# Nanobody variants against an archaeal precorrin-3B C(17)-methyltransferase

Target sequence: MGVLLLQSRDNRGRLYIVSTGPGNLLHMTPRALKALGEAECVIGNGFYLDLVMPMLAGKEVIRSSMGREVDRAKKALALAEDRIVAMVSGGDAGIYGMASIVLEVAERSGTAVPVEVVPGITAAVSAASRLGSPLSGDYVTMSLSDLLTPWEEIERRLDLAFQMRVPVVLYNPRSRGRPHNLGAAIGIARRHLPAETPVGVVRNAYREGEERLITTLGEFEDHFAFVDMHSIVFVGGEETRIWRDEGDERGIITPRGYHRKYVY

Starting nanobody, numbered sequentially like the target: QVQLQESGGGLVQAGGSLRLSCAASGSISSMAMLGWYRQAPGKQRELVAVIIGEFLYYADSVKGRFTISRDNAKNTVYLQMDSLRPEDTAVYYCNAAKSTGPSTLYWGQGTQVTVSS

Backbone model:
């Protein structure tokens, strides 16, 4: 008597690289939620998996440690040969996330596994919304992590970015392993921008422990202890201003220029 | 500490309907996620439907046939199941989850749904 319970599978494997946004289920996109719901196996860093854990019920979950991104990419692609796999990546997977390394590994291996990058809300955007509208138009995003990019190259880029006098967003601004990079970056900013330039910080945007700080470039060094590995730092551009109302800081505004053409 | 209790399961003919209820011992208005899962014998538990905020998600196998809803005043979550098929036979579980931080999933004990052909 043969086993009649075996079913032919028409399911060829695939890999979703699923952006989780800021780690609040209400700020994941419907497309990301759908991809996560379809997955039979979910792989990622434990921190980001914990943020989306309610969606993981009934799935195989593979936790990978920080610093093992290449191994994680290789494992995800291997599992995806015969299963629907989701790899979670915080914020947006294409912005300092897992999408690039997964695609590089896929390219070098010559795999036929279909890979889809599912976008999400990157930290710059989610954190900016907690400050008001600090970005508004043209801006520069930089990472202060020198893990993969030599510090001298980061310095050169920072110098050019602050010369543009548009808003600058700093990812990975300060951690125990890199406690001094923020100070170096702010020193460069001070060469190009006045002391009254607005600075905003948001830590844990849309997560437990969310806090914000609004200050100026001249005063910011007194507040470096506020900044951690879960923080995004905004340095204002030439026209960026702090909106104050009776001593309260309502937010940070970078105008689009409507005041030059319209009355309001 | 929220306790969840399902009801409304039973035996139904293919093509029929059932409405499942999930009563919560506390407020559901503050939950980030409310959902229904099912587990057929010998299979893994699978997602059926969830509410996240105002977003509704349905598994492809039930889309168009099942409707999840909530009544915050009664602290109850519903699953309306129409056009039932034998493959819908399973134990149905409701769950709830908080919005941020280390998540705690609250699960009910389950209610049996059996769809005969």
């Amino acid at each position: 008597m043969g086993v009649l319970l075996l079913q032919s599978r028409d399911n060829r494997g695939r890999l979703y690289i699923v952006s989780t946004g800021p780690g609040n289920l209400l700020h994941m996109t419907p497309r990301a939620l759908k991809a996560l719901g379809e997955a039979e196996c979910v792989i990622g860093n434990g921190f980001y998996l914990d943020l989306v854990m309610p969606m993981l019920a009934g799935k195989e979950v593979i936790r990978s440690s920080m610093g093992r991104e290449v191994d994680r990419a290789k494992k995800a692609l291997a599992l995806a040969e015969d299963r629907i796999v989701a790899m979670v990546s915080g914020g947006d997977a294409g912005i300092y996330g897992m999408a690039s390394i997964v695609l590089e590994v896929a390219e070098r291996s010559g795999t036929a596994v279909p890979v889809e990058v599912v976008p999400g809300i990157t930290a710059a955007v989610s954190a900016a919304s907690r400050l008001g509208s600090p970005l508004s138009g043209d801006y520069v995003t930089m990472s202060l992590s020198d893990l993969l990019t030599p510090w001298e190259e980061i310095e050169r880029r920072l110098d050019l970015a602050f010369q543009m006098r548009v808003p600058v967003v700093l990812y990975n601004p300060r951690s125990r392993g890199r406690p001094h990079n923020l100070g170096a970056a702010i020193g460069i900013a001070r060469r190009h921008l006045p002391a009254e330039t607005p600075v905003g910080v948001v830590r844990n945007a849309y997560r437990e422990g969310e806090e914000r700080l609004i200050t100026t470039l001249g005063e910011f060094e007194d507040h470096f202890a506020f900044v951690d590995m879960h923080s995004i730092v905004f340095v204002g551009g030439e026209e960026t201003r702090i909106w104050r109302d009776e001593g309260d800081e309502r937010g940070i505004i970078t105008p689009r220029g409507y005041h030059r053409k319209y009355v309001y | 500490q929220v306790q969840l209790q399902e009801s409304g399961g039973g035996l139904v003919q293919a093509g029929g309907s059932l409405r499942l209820s999930c009563a919560a011992s506390g407020s559901i208005s503050s939950m980030a996620m409310l959902g229904w899962y099912r587990q057929a014998p010998g299979k893994q538990r699978e997602l059926v439907a969830v509410i996240i905020g105002e977003f509704l998600y349905y598994a492809d196998s039930v889309k168009g046939r099942f409707t999840i809803s909530r009544d915050n005043a009664k602290n109850t979550v519903y699953l309306q199941m129409d056009s039932l098929r034998p493959e819908d036979t399973a134990v149905y579980y409701c769950n709830a989850a908080k919005s941020t931080g280390p998540s705690t999933l609250y699960w009910g004990q389950g209610t049996q749904v059996t769809v005969s052909s």

All structures and binding effects described here, however plausible, were computed rather than measured.

## 1. F55R and L105R

Relative to the starting nanobody, our first reference, F55R with L105R was predicted to strongly disfavor complex formation. F55 in CDR2 had rested against target P30 and L33, and L105 in CDR3 against target P54. With both replaced, the nanobody could not be placed reliably. Charged side chains probably suited these nonpolar patches poorly, though either mutation could have been responsible.

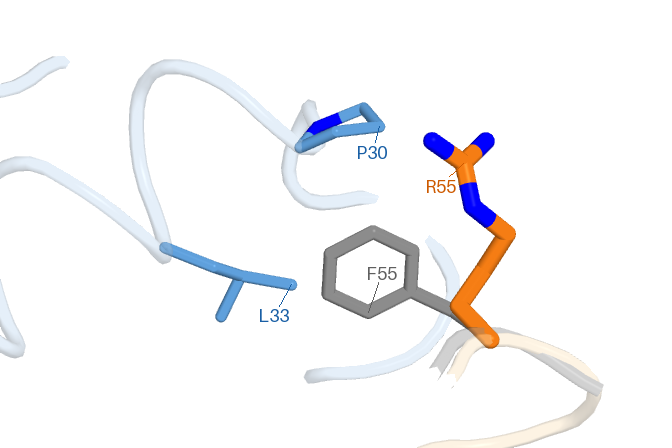
F55R laid onto the reference pose near target P30 and L33, with the old side chain gray, the new one orange and target residues blue. The close-ups each come from a single predicted structure, whose polar contacts are dashed; a bond that most other predictions lack is treated as absent in the text.

## 2. T100I and P102I

Introducing T100I and P102I into CDR3 sharply decreased predicted affinity. T100 had only grazed target N24, and P102 had no persistent partner. No dependable binding mode emerged, and such sparse contacts did not explain why, although losing the proline may have loosened the loop.

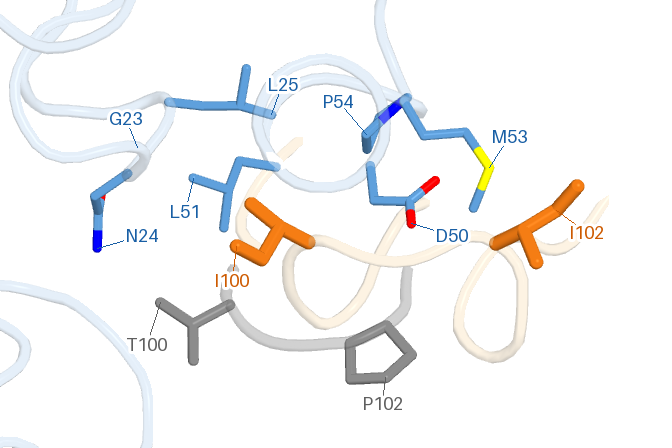
T100I and P102I laid onto the reference pose near target N24, L25 and L51.

## 3. I52V and L105F

In silico, the affinity of the I52V/L105F variant improved over the reference. In CDR2, I52 had touched target L25, L26 and L33, whereas the shorter valine kept only L33. F105 retained the contact with target P54 and added M53. Meanwhile, CDR1 picked up contacts, A32 with target L25 and L26 and M33 with target M55. The hydrophobic surfaces seemed to have settled together more closely, though neither mutation could be credited alone. This variant became the reference.

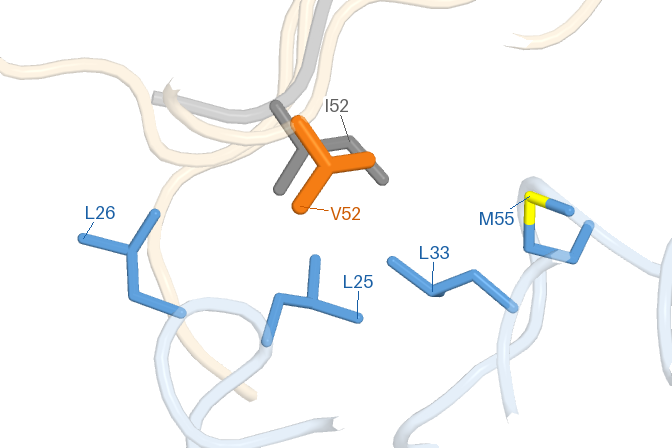
I52V among target L25, L26, L33 and M55.

## 4. V50K and S99P

The V50K/S99P variant performed far worse than the reference in the predictions, and its position on the target was uncertain. V50 in CDR2 had brushed target M55, while S99 in CDR3 had formed a backbone-to-backbone hydrogen bond with target L25. Lysine brought charge toward a nonpolar surface, and proline restricts the backbone and lacks an amide hydrogen. Either could have been costly.

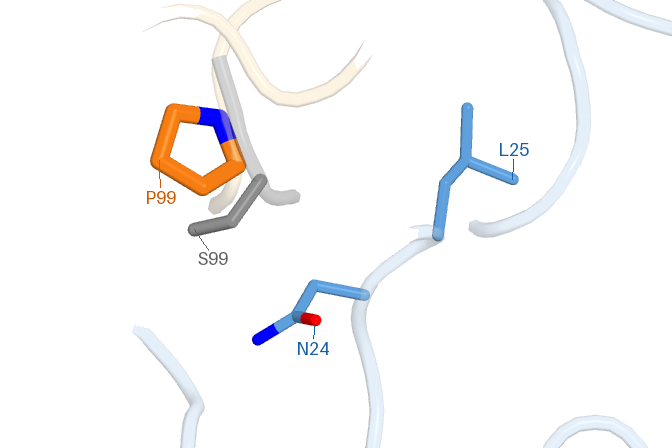
S99P beside target N24 and L25.

## 5. Y57K and S99T

Y57K with S99T seemed to greatly diminish modelled affinity. Y57 in CDR2 had lain against the helical target residue G37 and hydrogen-bonded to its backbone. Lysine offers no flat ring to cover a glycine, and threonine added a branch next to the backbone bond with target L25. With no trustworthy complex to inspect, both remained suspects.

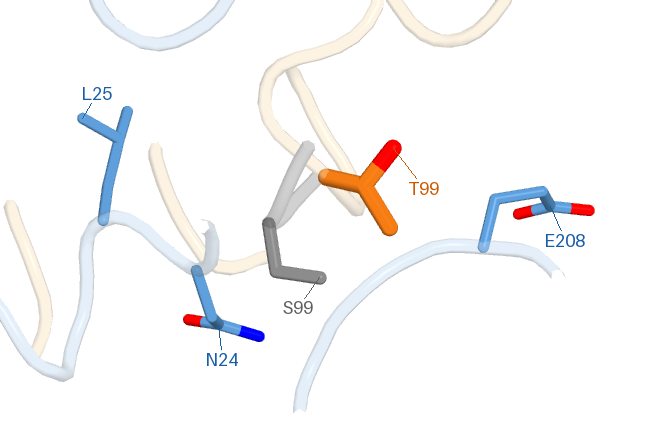
S99T near target N24, L25 and E208.

## 6. A32V and G53I

As for A32V with G53I, the prediction was much weaker binding. Binder A32 had nestled against target L25 and L26, with G53 in CDR2 just reaching L26. The variant found no convincing placement. Both new side chains matched the leucines chemically, so the likelier trouble was lack of room, or a CDR2 turn that needed glycine.

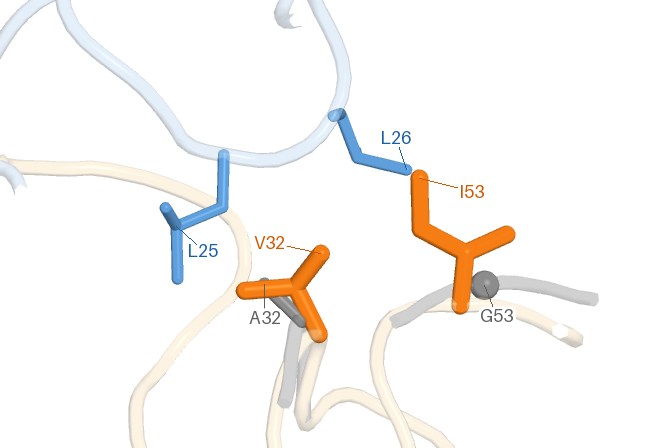
A32V and G53I next to target L25 and L26.

## 7. S99M and T100L

Relative to the reference, S99M with T100L appeared to heavily disfavor the computed complex, leaving its geometry unresolved. S99 had supplied the backbone bond to target L25, and T100 had lightly touched target G23 and E208. Larger, greasier side chains may have kept this stretch of CDR3 from lying close to the target loops.

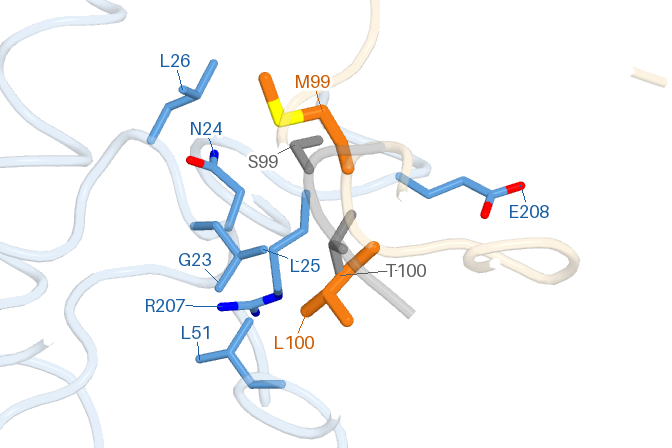
S99M and T100L near target N24, L25, R207 and E208.

## 8. T100F

Introducing T100F alone decreased predicted affinity. The threonine's glancing contacts with target G23 and E208 gave way to an uncertain binding mode. Since nothing else had changed, this suggested that a bulky ring was a poor substitute for a small polar group here.

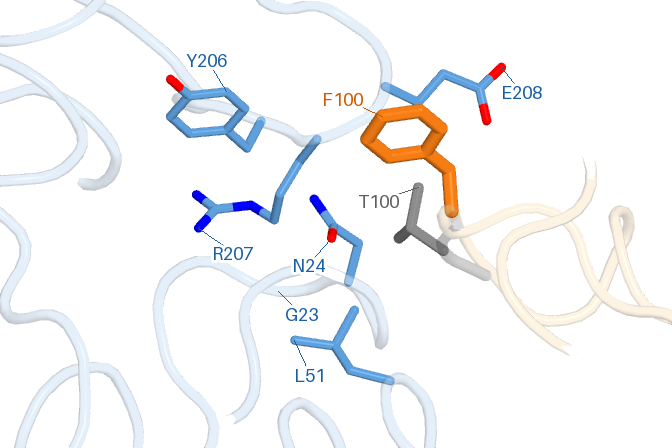
T100F between target G23, N24 and Y206–E208.

## 9. S99H and G101S

In silico, the affinity of the S99H/G101S variant declined steeply from the reference, with no well-defined complex. G101 had made no lasting target contact but may have given CDR3 needed flexibility. Histidine, like the earlier replacements for S99, may have disturbed the backbone pairing with target L25. The two effects could not be separated.

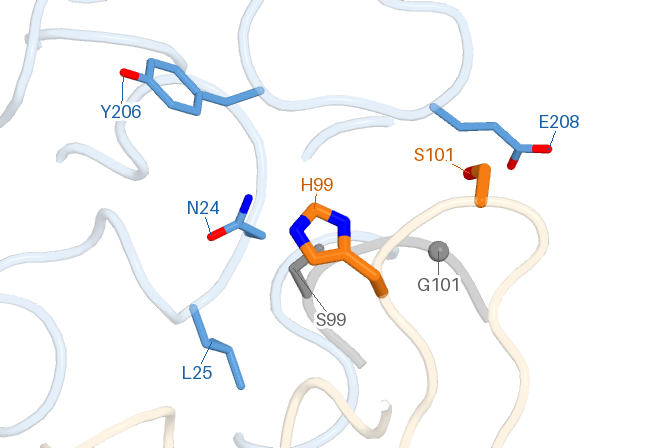
S99H and G101S near target N24, L25, Y206 and E208.

## 10. M33L

The M33L variant was predicted to perform better than the reference. In CDR1, M33 had touched target L25, P54 and M55, while leucine kept only P54, so the contacts did not explain the gain. Leucine is less flexible and may have paid a smaller price for becoming ordered. M33L was carried forward into the new reference.

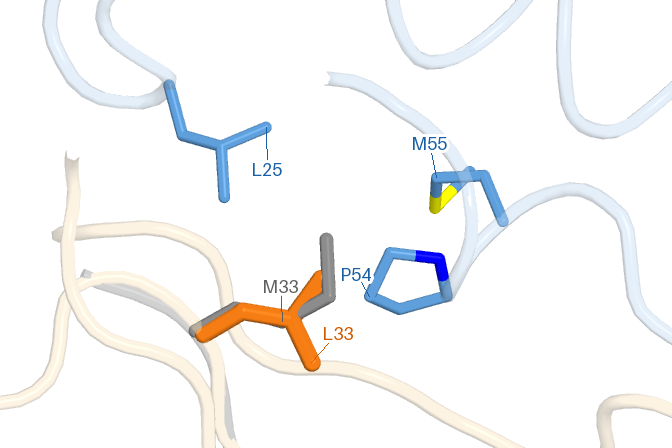
M33L facing target L25, P54 and M55.

## 11. G53R and T100I

G53R with T100I seemed to diminish computed affinity severely. In the reference, G53 skimmed target L26, and T100 now rested on target N24. No reliable arrangement was found for the variant. Arginine placed bulk and charge beside a leucine, while isoleucine removed a hydroxyl beside a polar amide. Both positions again looked intolerant of larger residues, though they changed together.

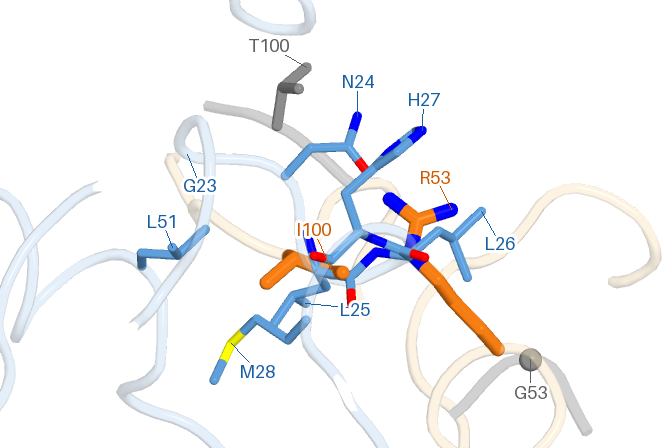
G53R and T100I laid onto the reference pose near target N24, L25 and L26.

## 12. T100F and S103Y

For T100F with S103Y, the prediction was weaker binding. F100 left target N24 for the loop bearing Y206, R207 and E208. In CDR3, Y103 reached target L51, where serine had made no steady contact, and binder L33 gained target L25. However, the backbone bond from S99 to target L25 disappeared. The phenylalanine, already unfavorable alone, may have pulled CDR3 out of register.

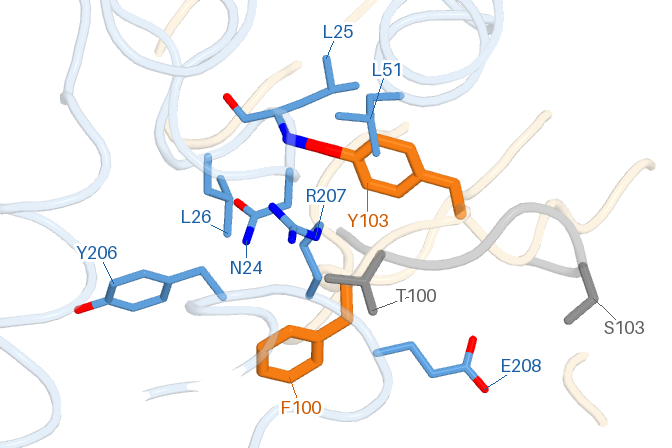
T100F and S103Y with target N24, L51 and Y206–E208.

## 13. S103Y and F105I

Relative to the reference, S103Y with F105I was predicted to strongly favor complex formation. In place of the unengaged serine, Y103 lay against target L25, L51, M53 and P54 and hydrogen-bonded to the L51 backbone. I105 preserved the phenylalanine's contacts with target M53 and P54.

Elsewhere, binder L33 gained target L25 and M55, and A97 gained target P54. Binder A32 lost target L25, L47 lost target M55, and R45 lost a backbone bond to target G58. Tyrosine's combination of a broad ring and a hydrogen-bonding group plausibly drove the gain, though the smaller I105 may have helped it settle. Both mutations entered the reference.

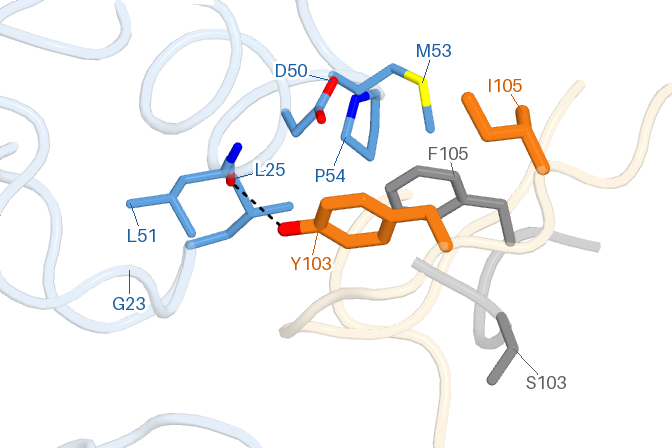
S103Y and F105I against target L25, L51, M53 and P54.

## 14. T100F and G101E

Introducing T100F and G101E greatly decreased predicted affinity. F100 traded target N24 for R207, and E101, like the glycine, only brushed target E208. The S99 backbone bond to target L25 was lost, as in variant 12, which again implicated the phenylalanine. Binder A32 also lost target L26, and F55 lost target K34.

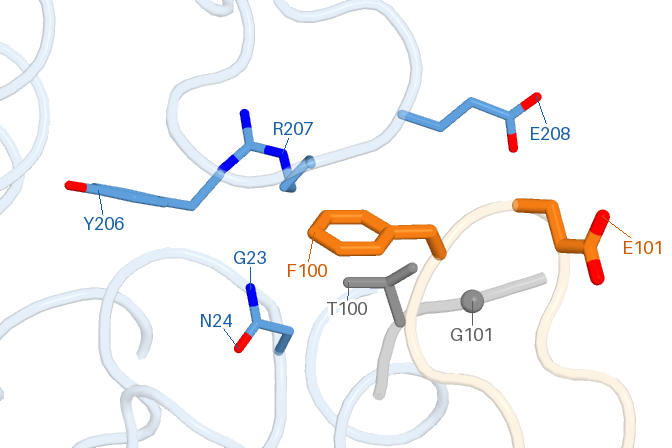
T100F and G101E near target N24, R207 and E208.

## 15. G101E

In silico, affinity with G101E alone fell far below the reference. The glutamate kept a marginal contact with target E208 and added one with R207, too little change to explain the drop. Repulsion from E208 or loss of glycine's backbone freedom may have contributed.

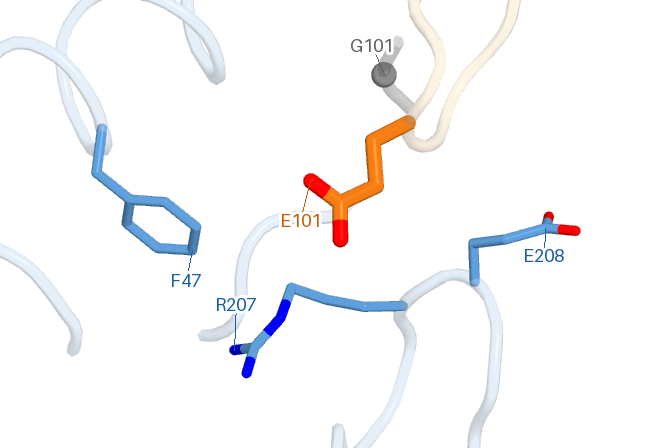
G101E near target F47, R207 and E208.

## What the predictions favor

Variant 13 was the best overall. It carried M33L, I52V, S103Y and L105I, and had a confidently modelled interface and far better predicted binding than the starting nanobody.

Final sequence: QVQLQESGGGLVQAGGSLRLSCAASGSISSMALLGWYRQAPGKQRELVAVIVGEFLYYADSVKGRFTISRDNAKNTVYLQMDSLRPEDTAVYYCNAAKSTGPYTIYWGQGTQVTVSS

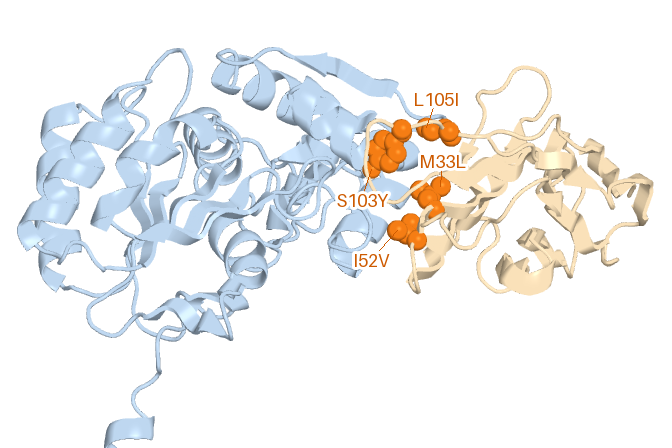
The final complex, with the target pale blue, the binder pale orange and side chains that differ from the start as orange spheres.

The predictions favored nonpolar coverage of target L25 and the helical L51–M55 patch. Binder L33, A97 and I105 supplied aliphatic surface around target P54, while Y103 added a ring and a hydrogen bond. In CDR2, a compact V52 met target L25 and L33, and the aromatic F55 and Y57 covered the target helix from P30 to E38, with Y57 bonding to its backbone. Framework Y37 and W107 lay against target A57.

The predictions also favored keeping binder A32, G53, S99, T100 and G101 small, and preserving the S99 backbone bond to target L25. They argued against phenylalanine at 100 and glutamate at 101 and, less certainly because those mutations came in pairs, against charges at 50, 55, 57 and 105.